# Reshaping a minibinder against a Campylobacter lysozyme inhibitor

The starting design is a 70-residue minibinder whose β-strands lie against the strands and neighbouring loops of its target, a lysozyme inhibitor from Campylobacter.

Target sequence: MVKKIVVFYFIALAFMAHNAYAKDINLTGIYKNEPCNISIEITKNTNKAKYFYKIVDNNQTKSQGYISSIKSNGEGGFYIKFKKIDGMYENGSIVIQNYGNSMNEYNHFEDCDSKYLKFDK

Starting binder sequence: MLTVHKVGPRSYFVEIEKDGKKYFFFAHKKQKGDKEILILYDPELDKIVAEAKLDGDIVRYKDYEAKVVQ

The predicted pose of the binder on its target:
């Protein structure tokens, strides 16, 4: 009798867990690239309309504002626009291409030598 | 010229140079049947624009081919 009750309880718990679908993806937090001392802080507006970002480069605010685009890639990741800087979110990390090559020269973070920047939570 | 860099488990940066123009894409890996593909996102257009074939560490797109670099 006790074994049957315990098994039923576990089945009910597993069934409830099975019905728990994907939770809201929350982008808020601080994402750090420690080698270059750069951070991306994402917060959610208290009136729930938009995400706000702040990029700090060597302890100085480089860019801030509302995130203008967040687009799901259908596989659990996101494309995020920080004004003119584009990022790709995957599994608690954001990756940015810092500079181009000899035929498309740009440099988002001038004091950073890395071409691809990974920002971890 | 095609350049592909893997920057996460399913995340890539893709660059194509053609006729003096530079095209930059974000990409993510997706299983399509028995094969893997890269879905190319154009951040300038803010839309998915193409698929590339992914065969091991080789990416093929149109007549371009490149080995993935980490």
């Amino acid at each position: 009798m006790v074994k049957k009750i315990v098994v039923f309880y576990f089945i009910a718990l597993a069934f409830m867990a099975h019905n728990a679908y994907a939770k809201d993806i929350n982008l808020t937090g601080i994402y750090k690239n420690e080698p270059c001392n750069i951070s991306i802080e994402i917060t959610k507006n208290t009136n729930k309309a938009k995400y706000f970002y702040k990029i700090v480069d060597n302890n100085q605010t480089k860019s801030q504002g509302y995130i203008s685009s967040i687009k799901s890639n259908g596989e659990g990741g996101f494309y995020i626009k920080f004004k003119k800087i584009d990022g790709m979110y995957e599994n608690g990390s954001i990756v940015i291409q810092n500079y181009g090559n000899s035929m498309n020269e740009y440099n988002h973070f001038e004091d950073c030598d890395s071409k691809y920047l990974k920002f971890d939570k | 010229m095609l350049t592909v860099h893997k920057v996460g488990p399913r995340s890539y940066f893709v660059e194509i140079e053609k006729d003096g123009k530079k095209y930059f894409f974000f990409a993510h890996k997706k299983q399509k049947g028995d094969k893997e593909i890269l879905i190319l996102y154009d951040p300038e257009l803010d839309k998915i624009v193409a698929e590339a074939k992914l065969d091991g560490d080789i990416v093929r797109y149109k007549d371009y081919e490149a080995k993935v670099v980490q």

Binder Phe13 rests against target Met88, Val95, Ile96 and Tyr116, while binder Phe26 covers target Tyr79 and the stretch from Asp86 to Met88. Binder residues Pro9 to Ser11 gather around target Glu90, and the third strand reaches the target loop bearing Asn73 and Glu75.

All structures and binding outcomes described here are computed predictions, not measurements. Each candidate makes one substitution in the binder and is compared with the working design, the best sequence up to that point.

## 1. p.His28Arg

Binder His28, on strand 3, lies against target Asn73 and Glu75 and hydrogen-bonds to Tyr79 and the Asn73 backbone. Binding to the target under p.His28Arg is predicted to be impaired. The variant cannot be placed reliably, so its contacts are unknown, though arginine may be too long for this site. His28 stays.

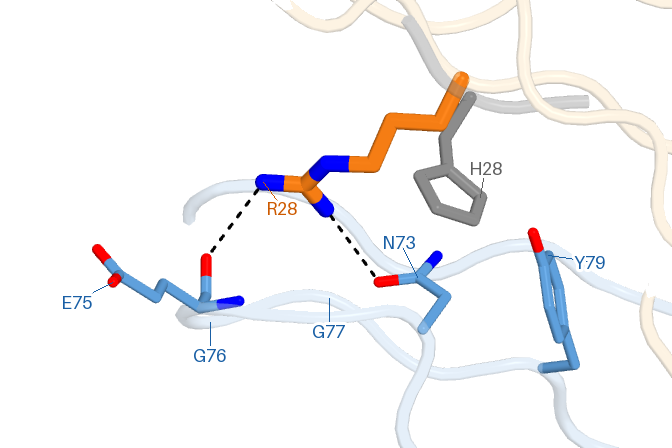
The p.His28Arg site, with the old side chain in gray, the new one in orange, and target residues including Asn73, Glu75 and Tyr79 in blue. Dashes in these pictures mark polar contacts in a single prediction; the text goes by what most predictions agree on, which may be fewer bonds.

## 2. p.Pro9Arg

Binder Pro9, in the loop after strand 1, touches target Glu90. With p.Pro9Arg, predicted binding stays about level. A backbone hydrogen bond to Glu90 replaces the proline contact, and binder Lys21 and Lys22 meet target Met103 and Asn101, respectively. These gains may merely offset the loss of proline's packing and rigidity. The substitution is not adopted.

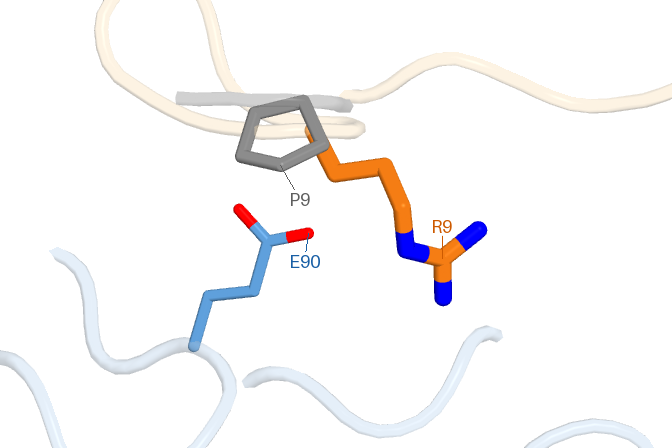
The p.Pro9Arg substitution beside target Glu90.

## 3. p.Tyr41Phe

On strand 4, binder Tyr41 leans against target Tyr79. For p.Tyr41Phe, computed affinity is similar to that of the working design. Phenylalanine keeps the Tyr79 contact, although binder Asp46 parts from target Lys81. The hydroxyl group therefore seems to contribute little. The working design keeps tyrosine.

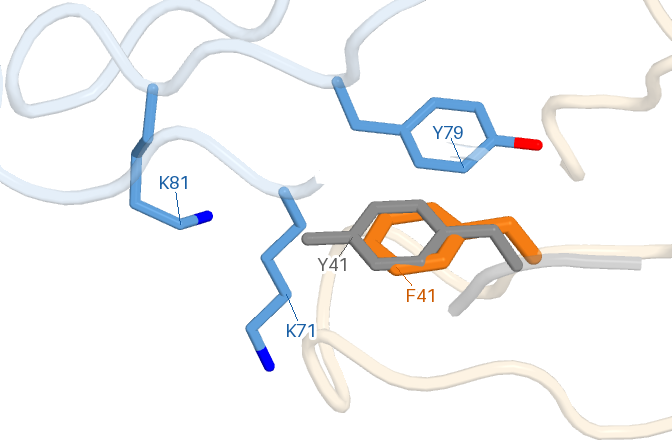
The p.Tyr41Phe site with target Lys71, Tyr79 and Lys81.

## 4. p.Lys30Arg

Binder Lys30, on strand 3, lies alongside target Glu75. The p.Lys30Arg variant is expected to bind about as well as the working design. Arginine forms a salt bridge with Glu75 and a hydrogen bond to the backbone of target Asn73, while binder Lys21 reaches target Met103. The new polar bonds may only repay the cost of displacing water and ordering a long side chain. Lys30 remains.

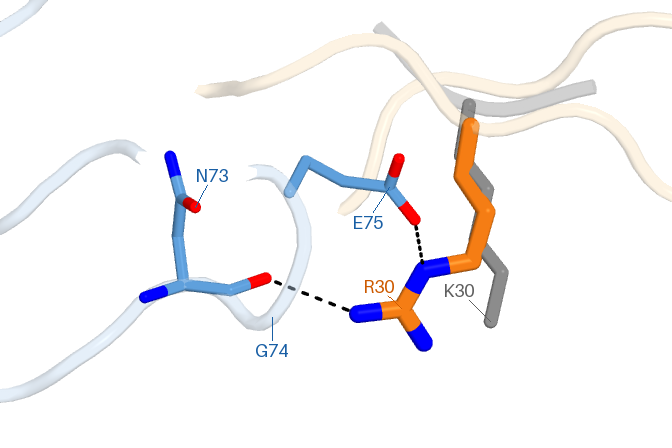
The p.Lys30Arg substitution next to target Asn73, Gly74 and Glu75.

## 5. p.His28Ser

Serine replaces the binder histidine whose ring sits among target Asn73, Glu75 and Tyr79. Binding under p.His28Ser is predicted to be greatly improved, and this candidate becomes the working design.

Ser28 hydrogen-bonds to Asn73 and Tyr79 and stays close against Asn73, giving up Glu75. Binder Ile39, Lys21 and Lys22 now touch target Asn73, Met103 and Asn101, respectively, while binder Asp46 loses its backbone hydrogen bond with target Lys71. A small polar side chain probably satisfies the local hydrogen-bonding partners while letting the surfaces settle together.

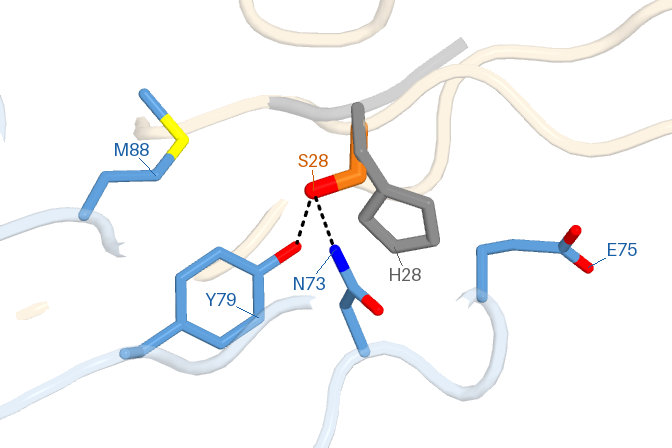
The p.His28Ser site among target Asn73, Glu75, Tyr79 and Met88.

## 6. p.Pro9Lys

Lysine takes the place of binder Pro9, the loop residue resting on target Glu90. With p.Pro9Lys, predicted binding goes down. Lys9 makes a backbone hydrogen bond to Glu90, and binder Lys22 makes one to target Ser102, but binder Ile48 loses a contact it has with target Tyr79 in the working design.

Neither basic residue improves on proline. The Ile48 loss might contribute to lysine's poorer result, but arginine was tested with His28 present, so the comparison is imperfect. Pro9 is retained.

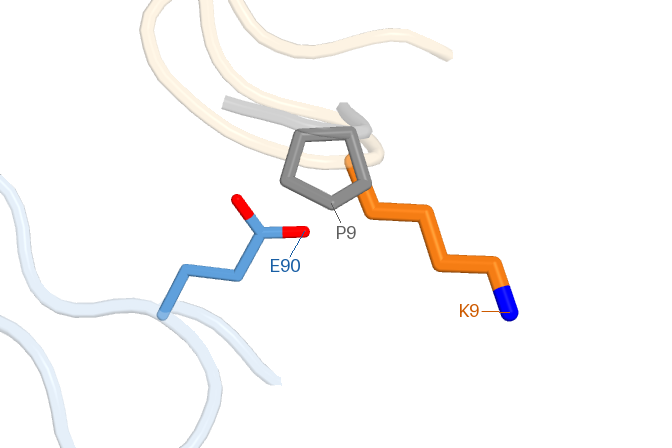
The p.Pro9Lys substitution beside target Glu90.

## 7. p.Glu15Ser

In the working design, binder Glu15 on strand 2 forms a salt bridge with target Lys115. For p.Glu15Ser, computed affinity is lower. Serine makes no lasting contact with the target, and binder Ile48 again leaves target Tyr79. The side chain is probably too short to span the gap, and Glu15 stays.

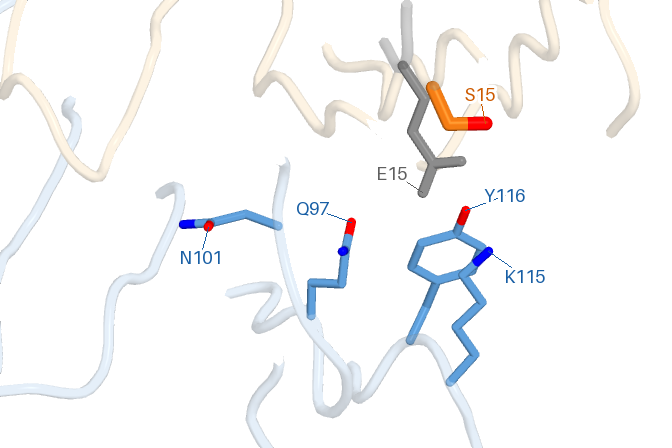
The p.Glu15Ser site with target Gln97, Asn101, Lys115 and Tyr116.

## 8. p.Phe13Tyr

Binder Phe13, on strand 2, nestles among target Met88, Val95 and Tyr116. The p.Phe13Tyr variant is expected to bind far more weakly. No dependable model of the complex emerges, so any explanation rests on the parent structure. There the ring occupies a largely nonpolar patch, where an added hydroxyl could clash or be buried without a partner. Phenylalanine is kept.

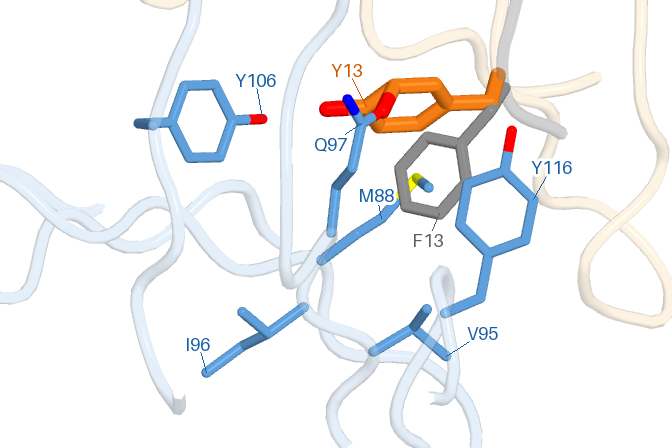
The p.Phe13Tyr site with target residues including Met88, Val95, Ile96 and Tyr116.

## 9. p.Ile48Val

Binder Ile48 reaches from strand 5 to target Tyr79, and valine is one carbon smaller. Binding under p.Ile48Val is predicted to be impaired. Val48 has no persistent target contact, and binder Ile39 and Lys21 separate from target Asn73 and Met103. A new salt bridge between binder Asp46 and target Lys71 apparently fails to compensate. Isoleucine's extra reach seems useful, and it is retained.

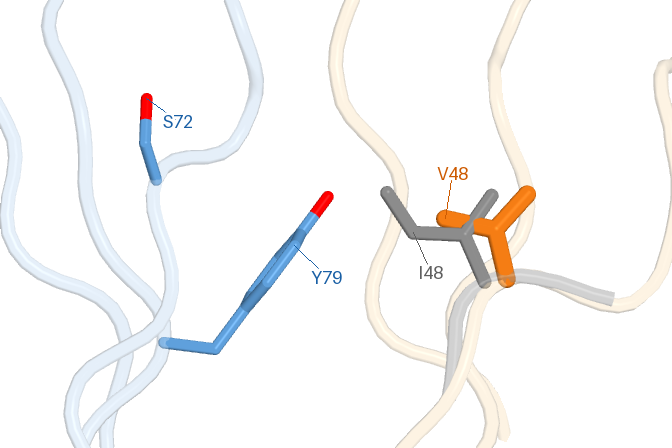
The p.Ile48Val substitution near target Ser72 and Tyr79.

## 10. p.Lys29Arg

Binder Lys29, on strand 3, only grazes target Glu75. With p.Lys29Arg, predicted binding is essentially unchanged. Arginine stays just as marginal to the interface, which probably explains the tolerance. Binder Ile48 also loses target Tyr79 here, so that loss alone need not bring a penalty. The candidate is set aside.

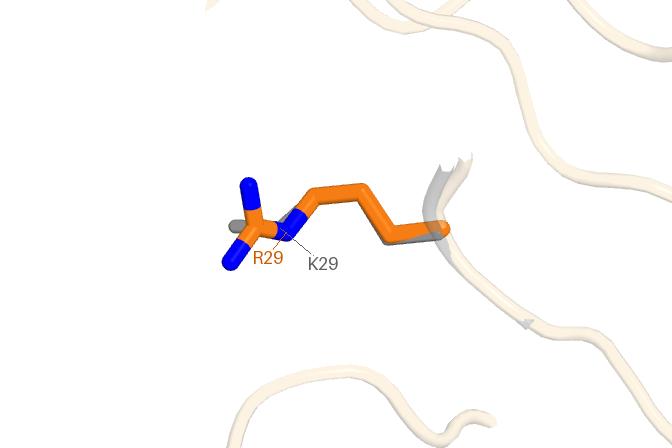
The p.Lys29Arg site, with no target residue near enough to be drawn.

## 11. p.Glu44Asp

Binder Glu44, in the loop between strands 4 and 5, hydrogen-bonds to target Asn104. For p.Glu44Asp, computed affinity is close to that of the working design. The shorter acid merely brushes Asn104. Binder Ser11 and Asp46 gain backbone hydrogen bonds with target Glu90 and Lys71, while binder Ile48 slips off target Tyr79. The Asn104 bond seems either dispensable or compensated, and the substitution is not carried forward.

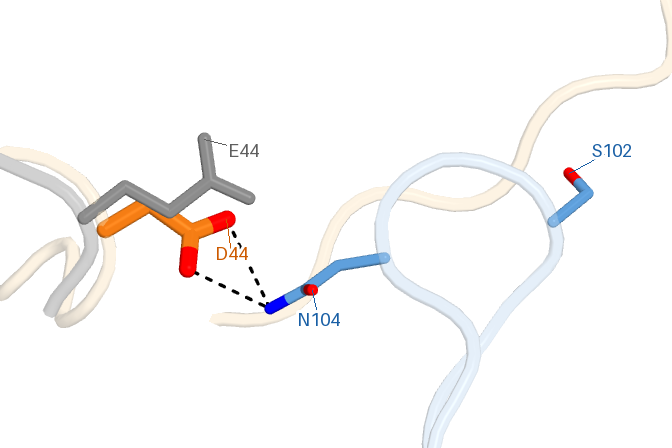
The p.Glu44Asp substitution near target Ser102 and Asn104.

## 12. p.Glu44Lys

This substitution reverses the charge of the same binder residue, the hydrogen-bonding partner of target Asn104. The p.Glu44Lys variant is expected to bind better, and it becomes the working design.

Lys44 finds no stable partner on the target, and binder Lys21 loses target Met103, so the contacts do not explain the gain. Since aspartate behaves like glutamate here, a longer-range effect of charge is one possibility.

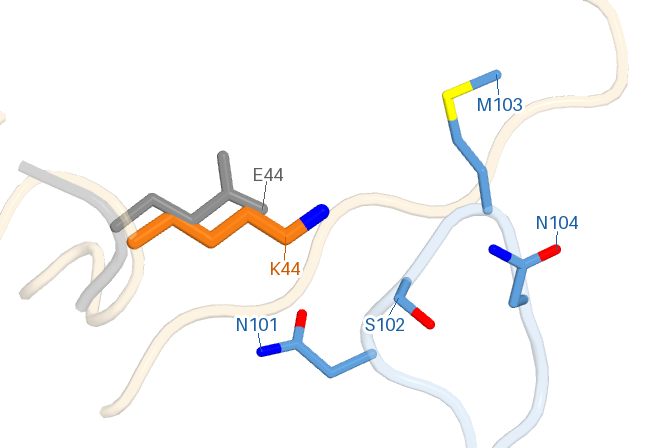
The p.Glu44Lys site with target Asn101, Ser102, Met103 and Asn104.

## 13. p.Ser28Tyr

Tyrosine replaces binder Ser28, which hydrogen-bonds to target Asn73 and Tyr79. Binding under p.Ser28Tyr is predicted to be severely impaired. The ring lies against target Asn73 and Glu75 but makes neither hydrogen bond, and binder Ile39 loses Asn73. New contacts from binder Arg10, Lys22 and Asp46 do not rescue it. Together with histidine and arginine, tyrosine suggests that bulky side chains fit poorly here. Ser28 stays.

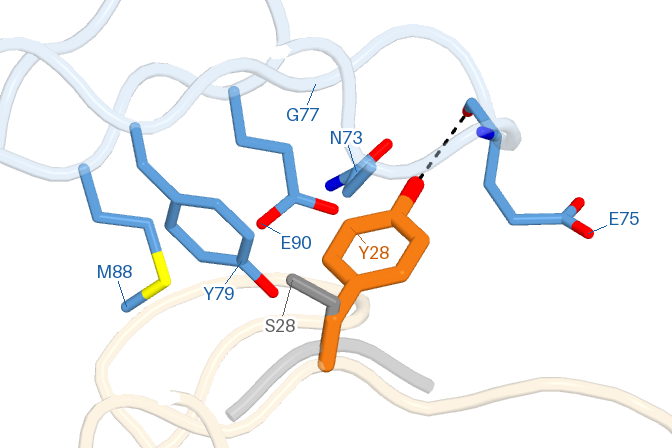
The p.Ser28Tyr site with target residues including Asn73, Glu75, Tyr79 and Met88.

## 14. p.Gly8Leu

Binder Gly8, at the end of strand 1, makes only glancing contact with target Glu90. With p.Gly8Leu, predicted binding goes up. Leucine fits against target Glu90, Ser93, Val95 and Lys118. It probably fills vacant space, extending the nonpolar interface over Val95 and the hydrocarbon portions of the charged side chains. Leu8 joins Ser28 and Lys44 in the working design.

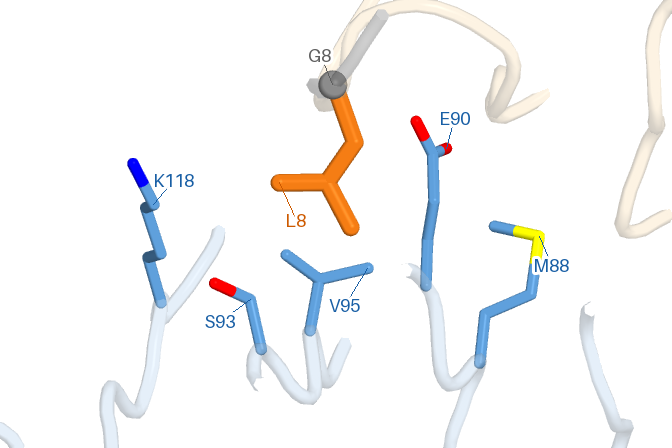
The p.Gly8Leu site among target Met88, Glu90, Ser93, Val95 and Lys118.

## 15. p.Pro43Asp

Binder Pro43, in the loop after strand 4, rests on target Asp86 and makes a backbone hydrogen bond with target Lys81. For p.Pro43Asp, computed affinity is far lower than that of the working design. The variant's placement is too uncertain to assign contacts. Repulsion from Asp86 and loss of proline's constraint on the loop are both plausible causes. Pro43 remains.

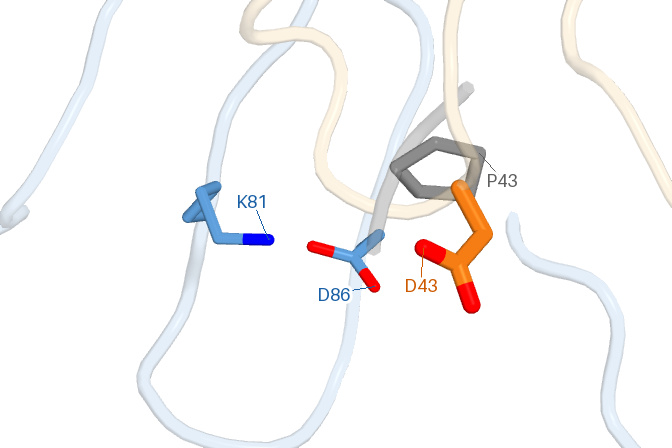
The p.Pro43Asp variant overlaid on the working design's pose, with target Lys81 and Asp86.

## 16. p.Leu8Asp

Aspartate replaces binder Leu8, which contacts target Glu90, Ser93, Val95 and Lys118. The p.Leu8Asp variant is expected to bind much more weakly. Asp8 forms a salt bridge with Lys118, and binder Arg10 forms one with Glu90, but leucine's packing disappears. Target Glu90 also loses its contact with binder Pro9 and its backbone hydrogen bonds with binder Arg10 and Ser11. A carboxylate probably suits neither nonpolar Val95 nor acidic Glu90. Leucine is kept.

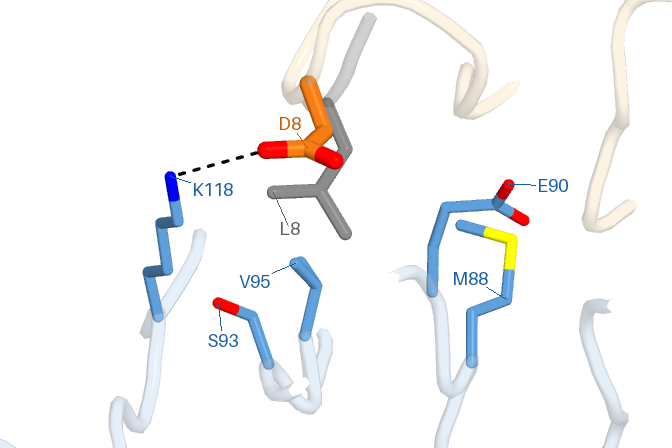
The p.Leu8Asp site among target Met88, Glu90, Ser93, Val95 and Lys118.

## 17. p.Tyr41Val

Binder Tyr41 now lies against both Lys71 and Tyr79 of the target. Binding under p.Tyr41Val is predicted to be greatly impaired. Valine keeps only Tyr79. Binder Ile39 and Ile48 lose target Asn73 and Tyr79, and binder His5 loses a hydrogen bond to target Tyr116. Since phenylalanine is tolerated in candidate 3, the broad aromatic ring is probably what supports this region. Tyr41 is retained.

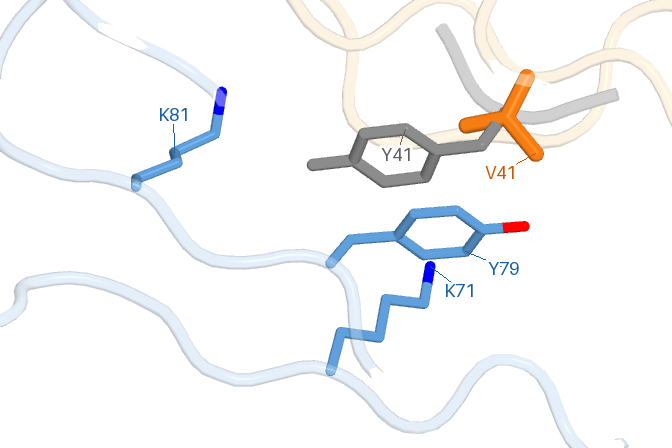
The p.Tyr41Val site with target Lys71, Tyr79 and Lys81.

## 18. p.Glu15Tyr

At this stage binder Glu15 hydrogen-bonds to target Gln97 and Asn101 as well as pairing with Lys115. With p.Glu15Tyr, predicted binding holds about steady. Tyrosine keeps a hydrogen bond to Gln97 and lies against Asn101 and Lys115, while binder His5 loses its bond to target Tyr116. Packing apparently stands in for the salt bridge, which, taken with the serine result, suggests that reach matters more than charge. Glu15 stays.

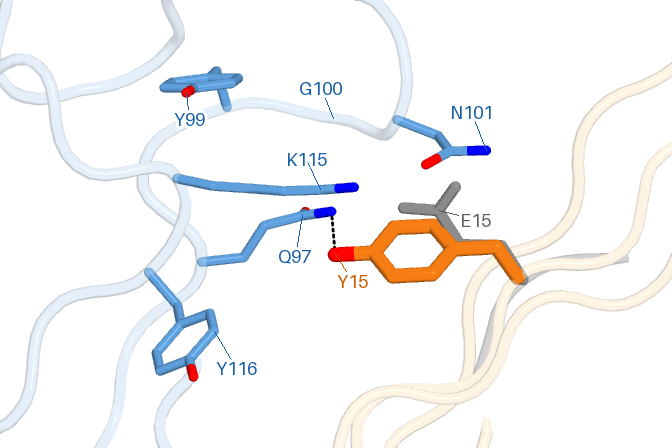
The p.Glu15Tyr site with target residues including Gln97, Asn101, Lys115 and Tyr116.

## The final design

The best design carries p.Gly8Leu + p.His28Ser + p.Glu44Lys. It is predicted to bind far better than the starting design, and its interface is modelled with confidence.

Final binder sequence: MLTVHKVLPRSYFVEIEKDGKKYFFFASKKQKGDKEILILYDPKLDKIVAEAKLDGDIVRYKDYEAKVVQ

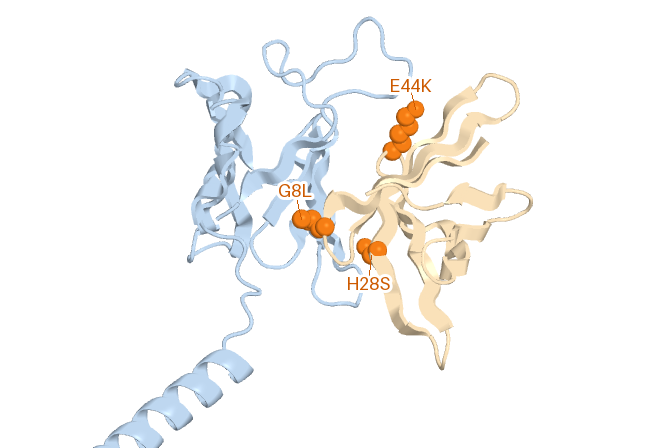
The final complex, with the target in pale blue, the binder in pale orange, and side chains that differ from the start as orange spheres.

## What this target wants from a binder

The predictions favor nonpolar cover across the target's strands. Binder Leu8 and Phe13 occupy the surface around target Met88, Val95 and Tyr116, while an aromatic ring at binder position 41 and isoleucine at 48 meet target Tyr79. Binder Val7, Phe24 and Phe26 also line the interface, although no candidate tests them.

Polar contacts are favored when the side chain fits the gap. Binder position 28 suits a small hydrogen-bonding residue between target Asn73 and Tyr79, whereas position 15 needs enough length to reach target Gln97 and Lys115. In the binder's loops, the predictions support keeping proline at 9 and 43 and, for unclear reasons, prefer lysine to an acid at 44.

The binder changes they disfavor are bulk at 28, a hydroxyl on the Phe13 ring, aspartate at 8 or 43, lysine at 9, and shortening to serine at 15 or valine at 41 or 48. An added salt bridge is no assurance of stronger predicted binding, particularly when close packing is lost with it.